Student: The target is an RNA-directed DNA polymerase from Papilionoidea, possibly just one domain of it: MAETPADFPVDVDLIASATKRDRTLSRVSHYVLSGWPDRVTDSELRPYWLHRSELSFHEECILFGCRVVVPPSLREPCLGALHKTHAGVVQTNALARSYVWWPQLNHDI

The starting binder is this nanobody: QVQLVESGGGLVQAGGSLRLSCAASGITVSTYYMGWYRQAPGKERELVAGIIAYTDTTYYADSVKGRFTISRDNAKNTVYLQMNSLKPEDTAVYYCAASNGFLGRSRYWGQGTQVTVSS

Co-folded model of the target and the binder:
């Protein structure tokens, strides 16, 4: 029985603020709310467009399914904080895959 | 029972400095996200500064970057906001917040402390 997920070290307000400031994610949020074009040519937008059916917008954050999309500026701090909850490398990666998402997350783990 | 108690607010001239304190009980400031927020009359509450749980990583709103510094003292279980080069537009009620739940599910607030910056 899985009782409680680990505490999550990055607050939703921080993610929302960083999402607004991020050039790519502010455009993604616009497309999630207003609809995606049939094609995108911007290489930074392409990974989000490919997963567009799984993206939603809640409480000023972008979600990928149930996972929160973390803006670039918060990715390294987020992984570092998850690691400091005493989870080993394997457990830290499993926690990240459960709660957060971004393109190439598996590469950054 | 979680309590966050802000102190250190007051009236200050433009260009001056204040240090706000948030004394916490019922939580450990090092294992919680700790943030300072402010709300001016007729405006929505805005994030000013934050410090990520388990780390020394900090975040600042653009309007205060370079002037304000968030820090914590784990021995006193207290979070600070050092506010330098204060401007009249910094006038607001300042609130301390703490959270550790996914998507903010476990968030606590203090009662706030008034900061007034006169020109």
């Amino acid at each position: 029985m899985a009782e409680t997920p680990a505490d999550f070290p990055v607050d939703v307000d921080l993610i929302a603020s960083a999402t607004k400031r991020d050039r790519t994610l502010s455009r993604v949020s616009h497309y999630v709310l207003s609809g995606w074009p049939d094609r995108v040519t911007d290489s930074e937008l392409r990974p989000y467009w490919l997963h567009r059916s799984e993206l939603s917008f809640h409480e000023e954050c972008i979600l990928f399914g149930c996972r929160v999309v973390v803006p670039p500026s918060l990715r390294e701090p987020c992984l570092g904080a998850l690691h400091k909850t005493h989870a080993g490398v394997v457990q830290t990666n499993a926690l990240a895959r459960s709660y957060v998402w971004w393109p190439q997350l598996n590469h950054d783990i | 029972q979680v309590q966050l108690v802000e102190s250190g607010g007051g009236l200050v001239q433009a260009g001056g400095s204040l240090r706000l304190s948030c004394a916490a009980s019922g939580i450990t400031v090092s294992t919680y996200y700790m943030g300072w927020y402010r709300q001016a009359p007729g405006k929505e509450r805005e994030l000013v500064a934050g410090i990520i749980a388990y780390t020394d990583t900090t975040y600042y709103a653009d309007s205060v970057k370079g002037r304000f510094t968030i820090s914590r003292d784990n021995a006193k279980n207290t979070v600070y906001l050092q506010m330098n080069s204060l401007k009249p537009e910094d006038t607001a009620v300042y609130y301390c917040a703490a959270s550790n739940g996914f998507l903010g599910r476990s968030r606590y607030w203090g009662q706030g402390t008034q900061v007034t910056v006169s020109s």

Where do they meet?

Tutor: The site spans the target's N-terminal loop around Phe8, a helical stretch from Val12 to Arg21, strand residue Val68, and a helical surface from Pro77 to Thr85. Numbering is sequential along each chain, not by an antibody scheme. All structures and binding outcomes here are computed predictions, not measurements.

Student: What does T57S+L103W do?

Tutor: Predicted binding is stronger, so this mutant becomes the reference, which we build on and compare against. In CDR3, Trp103 keeps target Val12 and trades Val68 for His58, Glu59 and Leu63. In CDR2, Ser57 still meets target Pro77. The larger ring's reach may explain the gain, but neither mutation is tested alone.

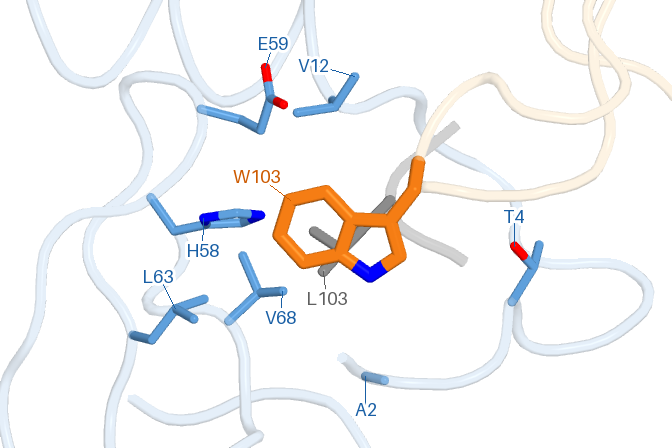
L103W, old side chain gray and new orange, with target Val12, His58, Glu59 and Leu63 in blue. Only one of the repeated predictions is pictured each time, with dashes for its possible hydrogen bonds; the discussion ignores those that don't recur across predictions.

Student: And N100Y?

Tutor: Predicted affinity is lower. Asn100 in CDR3 pairs its backbone with those of target Asp7 and Phe8, whereas tyrosine only grazes Ala6. A bulky side chain may disturb even bonds made by the backbone.

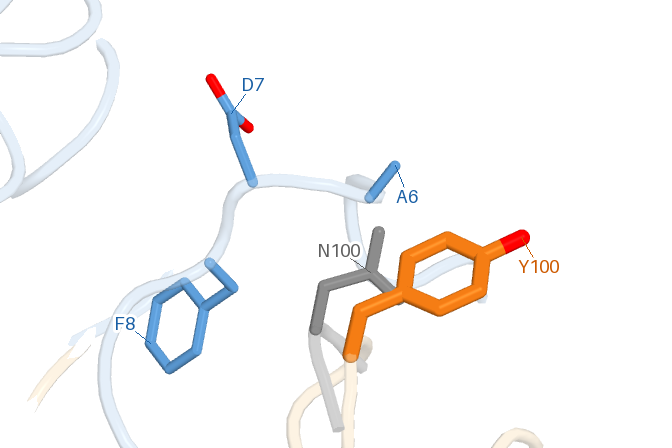
N100Y with target Ala6, Asp7 and Phe8.

Student: What about Y59R?

Tutor: Predicted binding is far weaker. Tyr59 in CDR2 lies against target Leu14, Ser17 and Ala18 and hydrogen-bonds to Ser17 and Arg21. The mutant has no reliable placement, perhaps because it loses the ring and brings positive charge near that arginine.

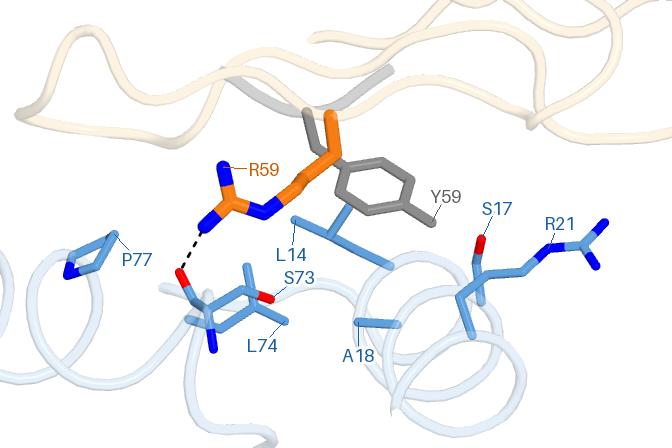
Y59R with target Leu14, Ser17 and Arg21.

Student: How does F102V fare?

Tutor: It is predicted to impair binding. Valine keeps this CDR3 position's backbone bond to target Val12 and reaches Thr4, but loses Val10, Asp11, Ile15 and Val68. It is probably too short for this largely hydrophobic patch.

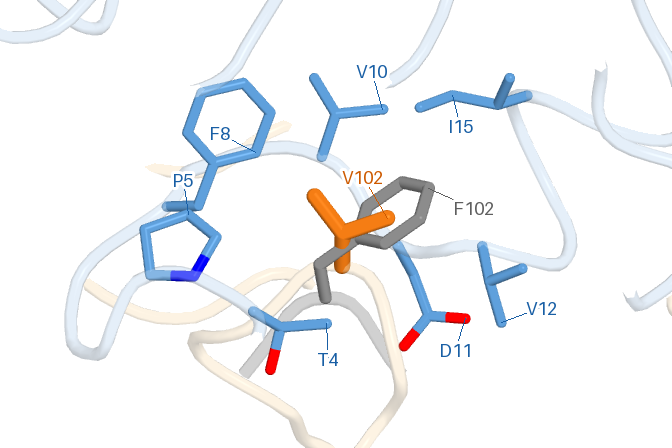
F102V with target Phe8, Val12 and Ile15.

Student: And Y59H+N100T?

Tutor: Predicted binding is reduced. His59 touches target Leu14 and Leu74 but lacks tyrosine's hydrogen bonds. Thr100 bonds to target Asp7, yet the backbone pairing with Asp7 and Phe8 is gone. Either loss could matter.

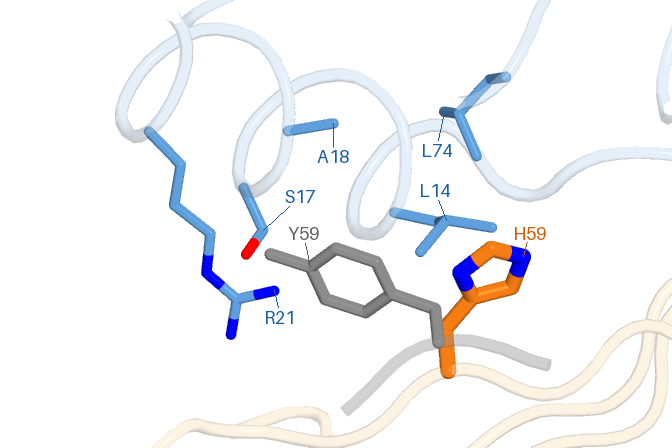
Y59H with target Leu14, Ser17, Arg21 and Leu74.

Student: What happens with Y33R, in CDR1?

Tutor: Predicted affinity is much lower. Tyr33 rests on target Asp11 and Leu14, and with arginine the complex becomes uncertain. Although arginine could in principle pair with the aspartate, the ring's packing seems more valuable.

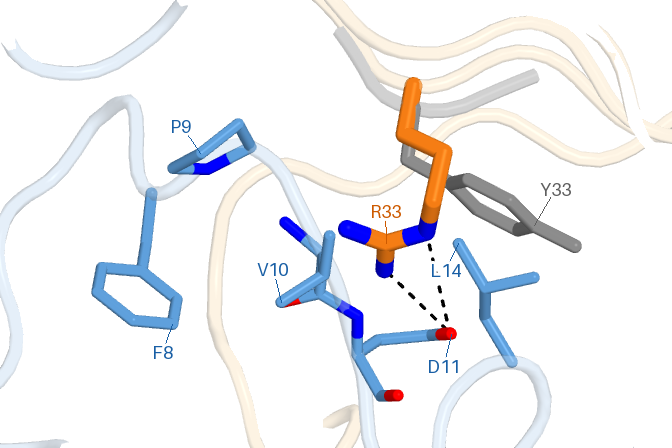
Y33R with target Asp11 and Leu14.

Student: Y54L+F102I?

Tutor: Predicted binding is weaker. Leu54 in CDR2 retains target Lys84 and Thr85 and adds Ala81. Ile102 keeps target Phe8, Ile15 and Val68 but no longer packs against Val10, Asp11 or Val12. Binder Tyr59 also loses its bond to target Arg21. The cost cannot be assigned to one mutation.

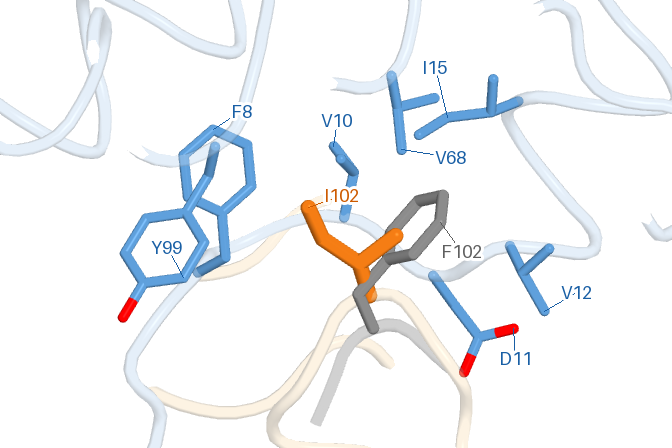
F102I with target Phe8, Val12, Ile15 and Val68.

Student: What of F102Y+R107P?

Tutor: Predicted binding is greatly reduced, with no trustworthy arrangement to inspect. Proline removes the CDR3 arginine's salt bridges to target Asp11 and Asp13, while tyrosine adds a hydroxyl at a mostly nonpolar contact. Both are plausible causes.

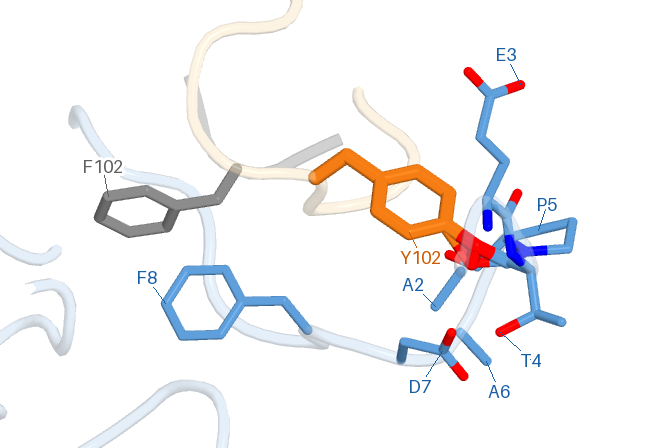
F102Y with target residues Ala2 through Phe8.

Student: And Y59T?

Tutor: Predicted affinity is lower. Threonine keeps only target Leu14. It has a hydroxyl too, but apparently cannot carry it far enough to reach target Ser17 and Arg21.

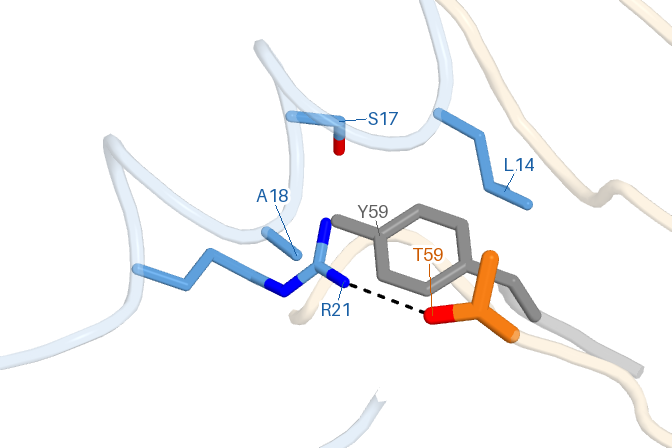
Y59T with target Leu14, Ser17 and Arg21.

Student: How about T55V+S57F?

Tutor: The pair is predicted to improve binding and joins the reference. Val55 adds target Lys84 to its Ala81 contact, and Phe57 adds target Leu74 to Pro77. Replacing small polar groups with hydrophobic ones in CDR2 likely suits this helical surface, though their separate shares are unknown.

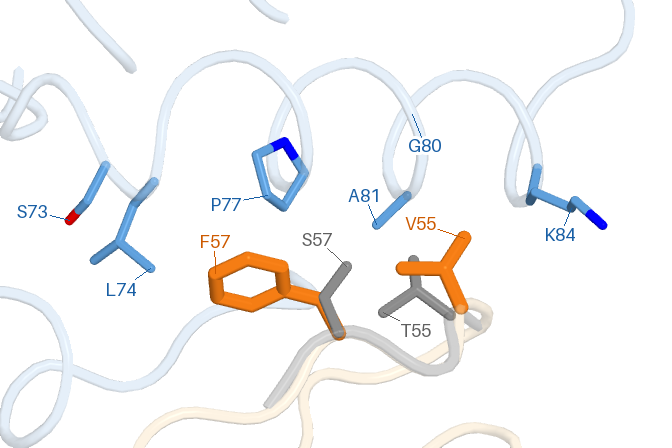
T55V+S57F with target Leu74, Pro77, Ala81 and Lys84.

Student: Y54D+F102W?

Tutor: Predicted binding is far weaker, and the binder cannot be placed with confidence. Tryptophan may be too large for the patch around target Phe8 and Val12, or aspartate may poorly replace the ring lying on target Ala81, Lys84 and Thr85.

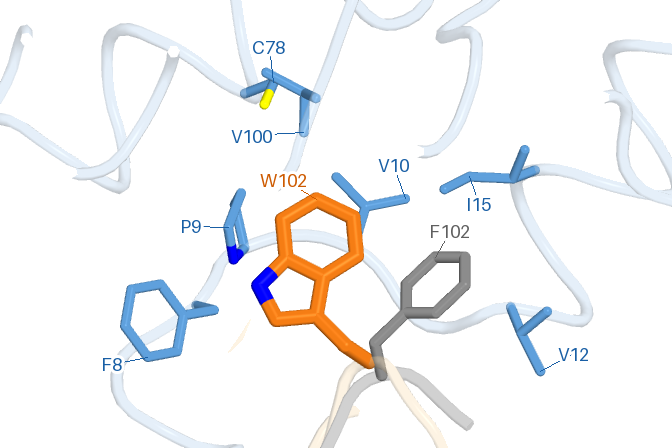
F102W with target Phe8, Val10, Val12 and Ile15.

Student: What does A53D+Y59F do?

Tutor: It is predicted to impair binding severely. Ala53 in CDR2 touches target Pro9 and bonds to its backbone, while Asp53 holds no lasting contact. Phe59 still lies on target Leu14, Ser17 and Arg21 but, lacking the hydroxyl, makes no hydrogen bonds. Both changes may contribute.

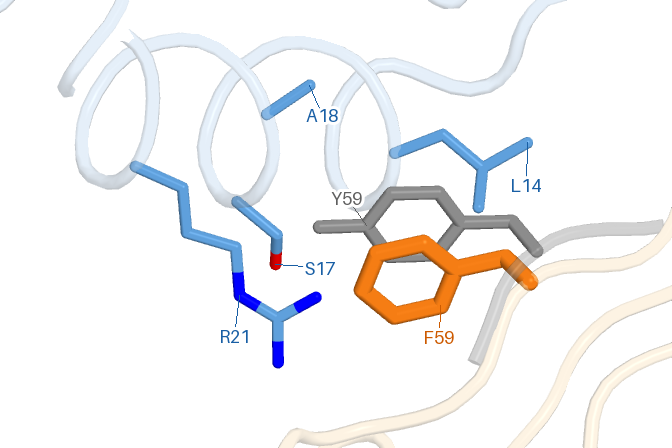
Y59F with target Leu14, Ser17, Ala18 and Arg21.

Student: And Y54G+N100D?

Tutor: Predicted binding is reduced. Without a side chain, Gly54 merely brushes target Lys84. Asp100 loses the backbone bonds to target Asp7 and Phe8, possibly through repulsion between the aspartates, although this mutant does not separate the two effects.

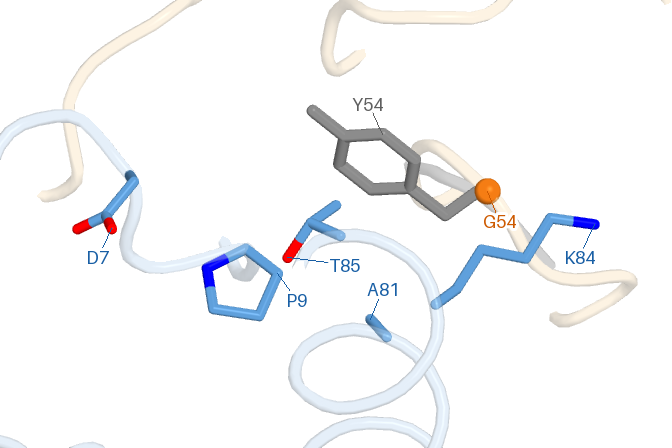
Y54G with target Ala81, Lys84 and Thr85.

Student: What about I52G?

Tutor: Predicted affinity is much lower, and no dependable complex emerges. In the reference, Ile52 packs only against target Pro77, which hardly explains so large an effect. It may also support the shape of CDR2.

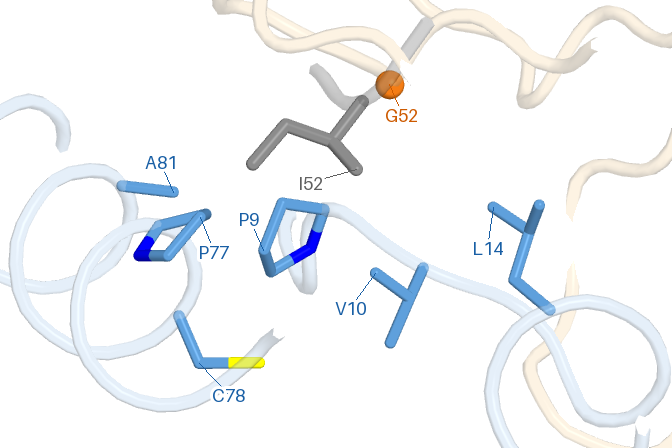
I52G with target Pro9, Leu14 and Pro77.

Student: Y59P?

Tutor: Predicted binding is sharply reduced, leaving the binder's position uncertain. Proline cannot supply tyrosine's hydrogen bonds to target Ser17, Ala18 and Arg21, and may distort the binder's backbone too.

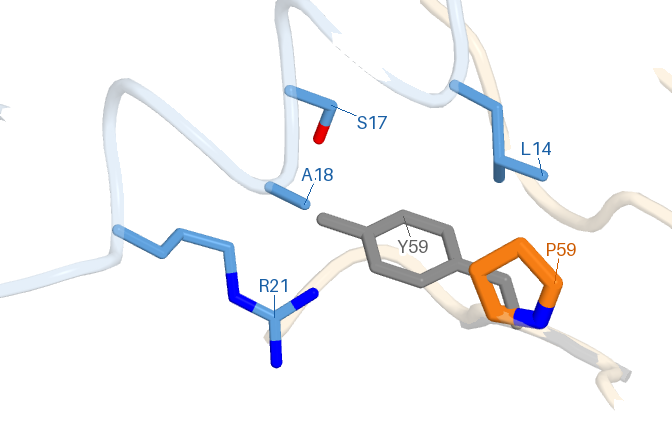
Y59P laid onto the reference's pose, with target Leu14, Ser17, Ala18 and Arg21.

Student: How does Y54Q+G101I fare?

Tutor: Predicted binding is much weaker, with no convincing fit. Gly101 in CDR3 just skims target Phe8 and Asp11, so isoleucine might crowd them or strain the loop. The loss of the binder's Tyr54 ring cannot be judged separately.

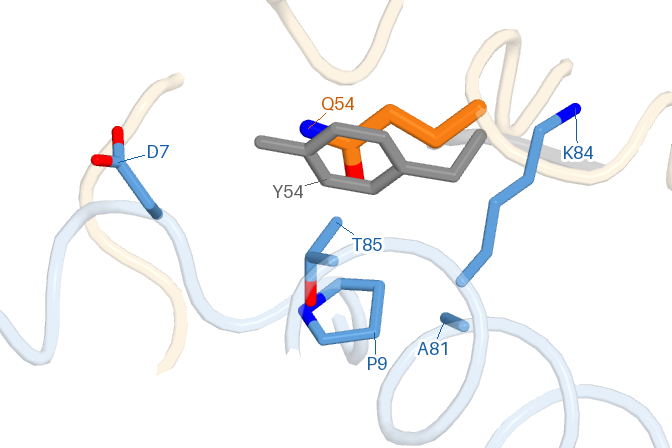
Y54Q with target Ala81, Lys84 and Thr85.

Student: And Y54I?

Tutor: Predicted affinity is higher, making this the new reference. Ile54 gives up target Ala81 and Thr85 but stays against Lys84 and gains a backbone hydrogen bond to it. Target Pro9 now meets binder Tyr33 and Ile52 instead of Ala53. The loop may settle better, though these mixed changes offer no clear explanation.

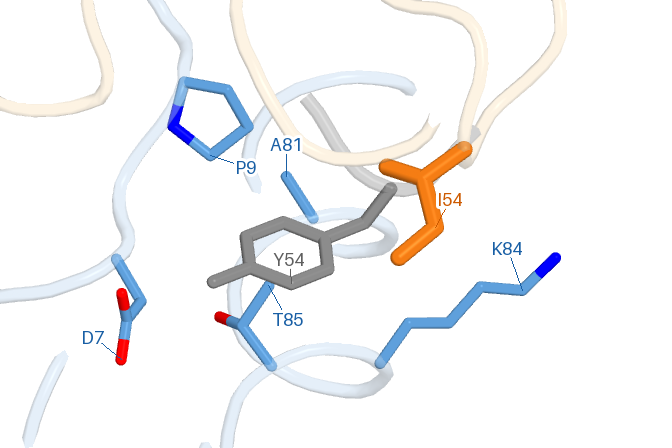
Y54I with target Pro9, Ala81, Lys84 and Thr85.

Student: What happens with F102L?

Tutor: Predicted binding is improved, and the reference takes on this mutation. Leu102 packs less widely but keeps target Thr4, Phe8 and Val68, plus the backbone bond to Val12. The backbones of binder Leu102 and Trp103 gain bonds to target Glu3, and binder Gly101 pairs with target Phe8, although the new bond to Lys84 goes. Leucine branches farther from the backbone than valine or isoleucine, which may let CDR3 fit the target's N-terminal loop more closely.

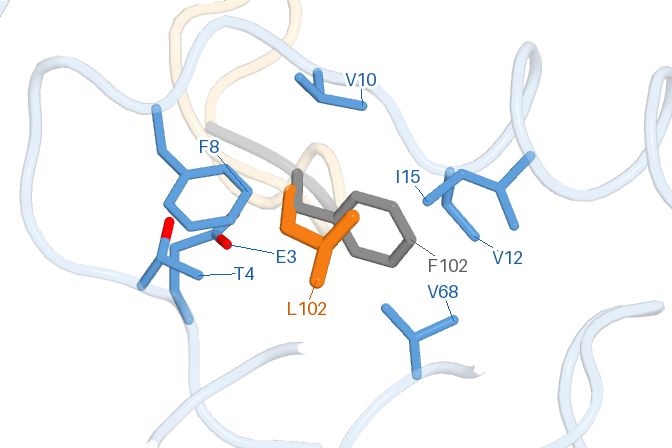
F102L with target Glu3, Thr4, Phe8, Val12 and Val68.

Student: And G104Y+R105Y?

Tutor: Predicted binding is weaker. In CDR3, Gly104 and Arg105 both bond through their backbones to target Glu3, and the arginine also bonds to target Met1. Those bonds vanish, as do those from binder Leu102 and Trp103 to Glu3. Tyr104 hardly reaches the target, and Tyr105 simply leans on that glutamate. One or both rings may disrupt the network.

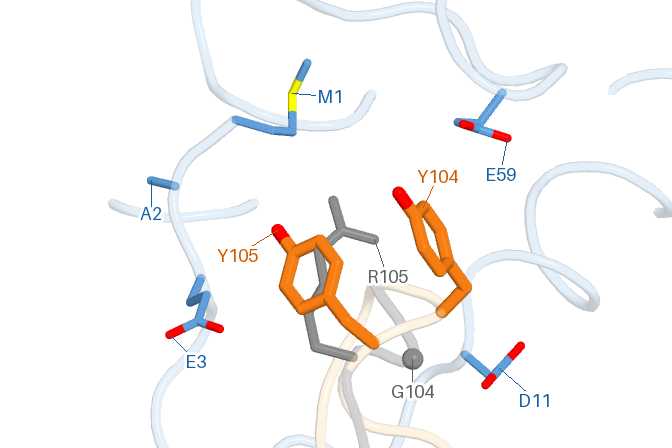
G104Y+R105Y with target Met1, Glu3 and Glu59.

Student: Which design comes out best?

Tutor: The one carrying Y54I+T55V+T57F+F102L+L103W, whose predicted binding is far stronger than the starting design's, with a confidently modelled interface: QVQLVESGGGLVQAGGSLRLSCAASGITVSTYYMGWYRQAPGKERELVAGIIAIVDFTYYADSVKGRFTISRDNAKNTVYLQMNSLKPEDTAVYYCAASNGLWGRSRYWGQGTQVTVSS

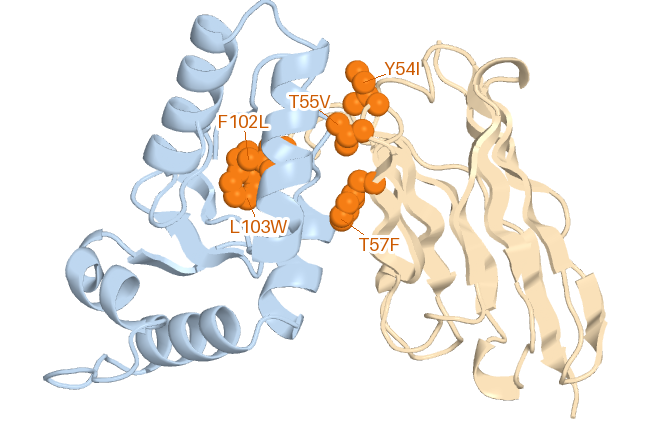
The whole final complex, target pale blue and binder pale orange, with side chains that differ from the start as orange spheres.

Student: So what does this target want from a binder?

Tutor: The predictions favor hydrophobic side chains in two places: binder Ile54, Val55 and Phe57 along the target surface from Leu74 to Lys84, and binder Leu102 and Trp103 around target Phe8, Val12, Leu63 and Val68. Shape seems to count, since at binder position 102 leucine outdoes both phenylalanine and valine.

They also favor keeping the binder's Tyr33, Ile52 and Tyr59, the last offering both a ring and a far-reaching hydroxyl, and Asn100 for backbone pairing. Evidence for binder Ala53, Gly101, Gly104, Arg105 and the salt-bridging Arg107 comes only from paired mutations, but suggests leaving them alone. They disfavor arginine at binder positions 33 and 59, short side chains at 59, glycine at 52, tyrosine at 100 and, less certainly, anything larger than phenylalanine at 102 or bulk in place of the CDR3 glycines.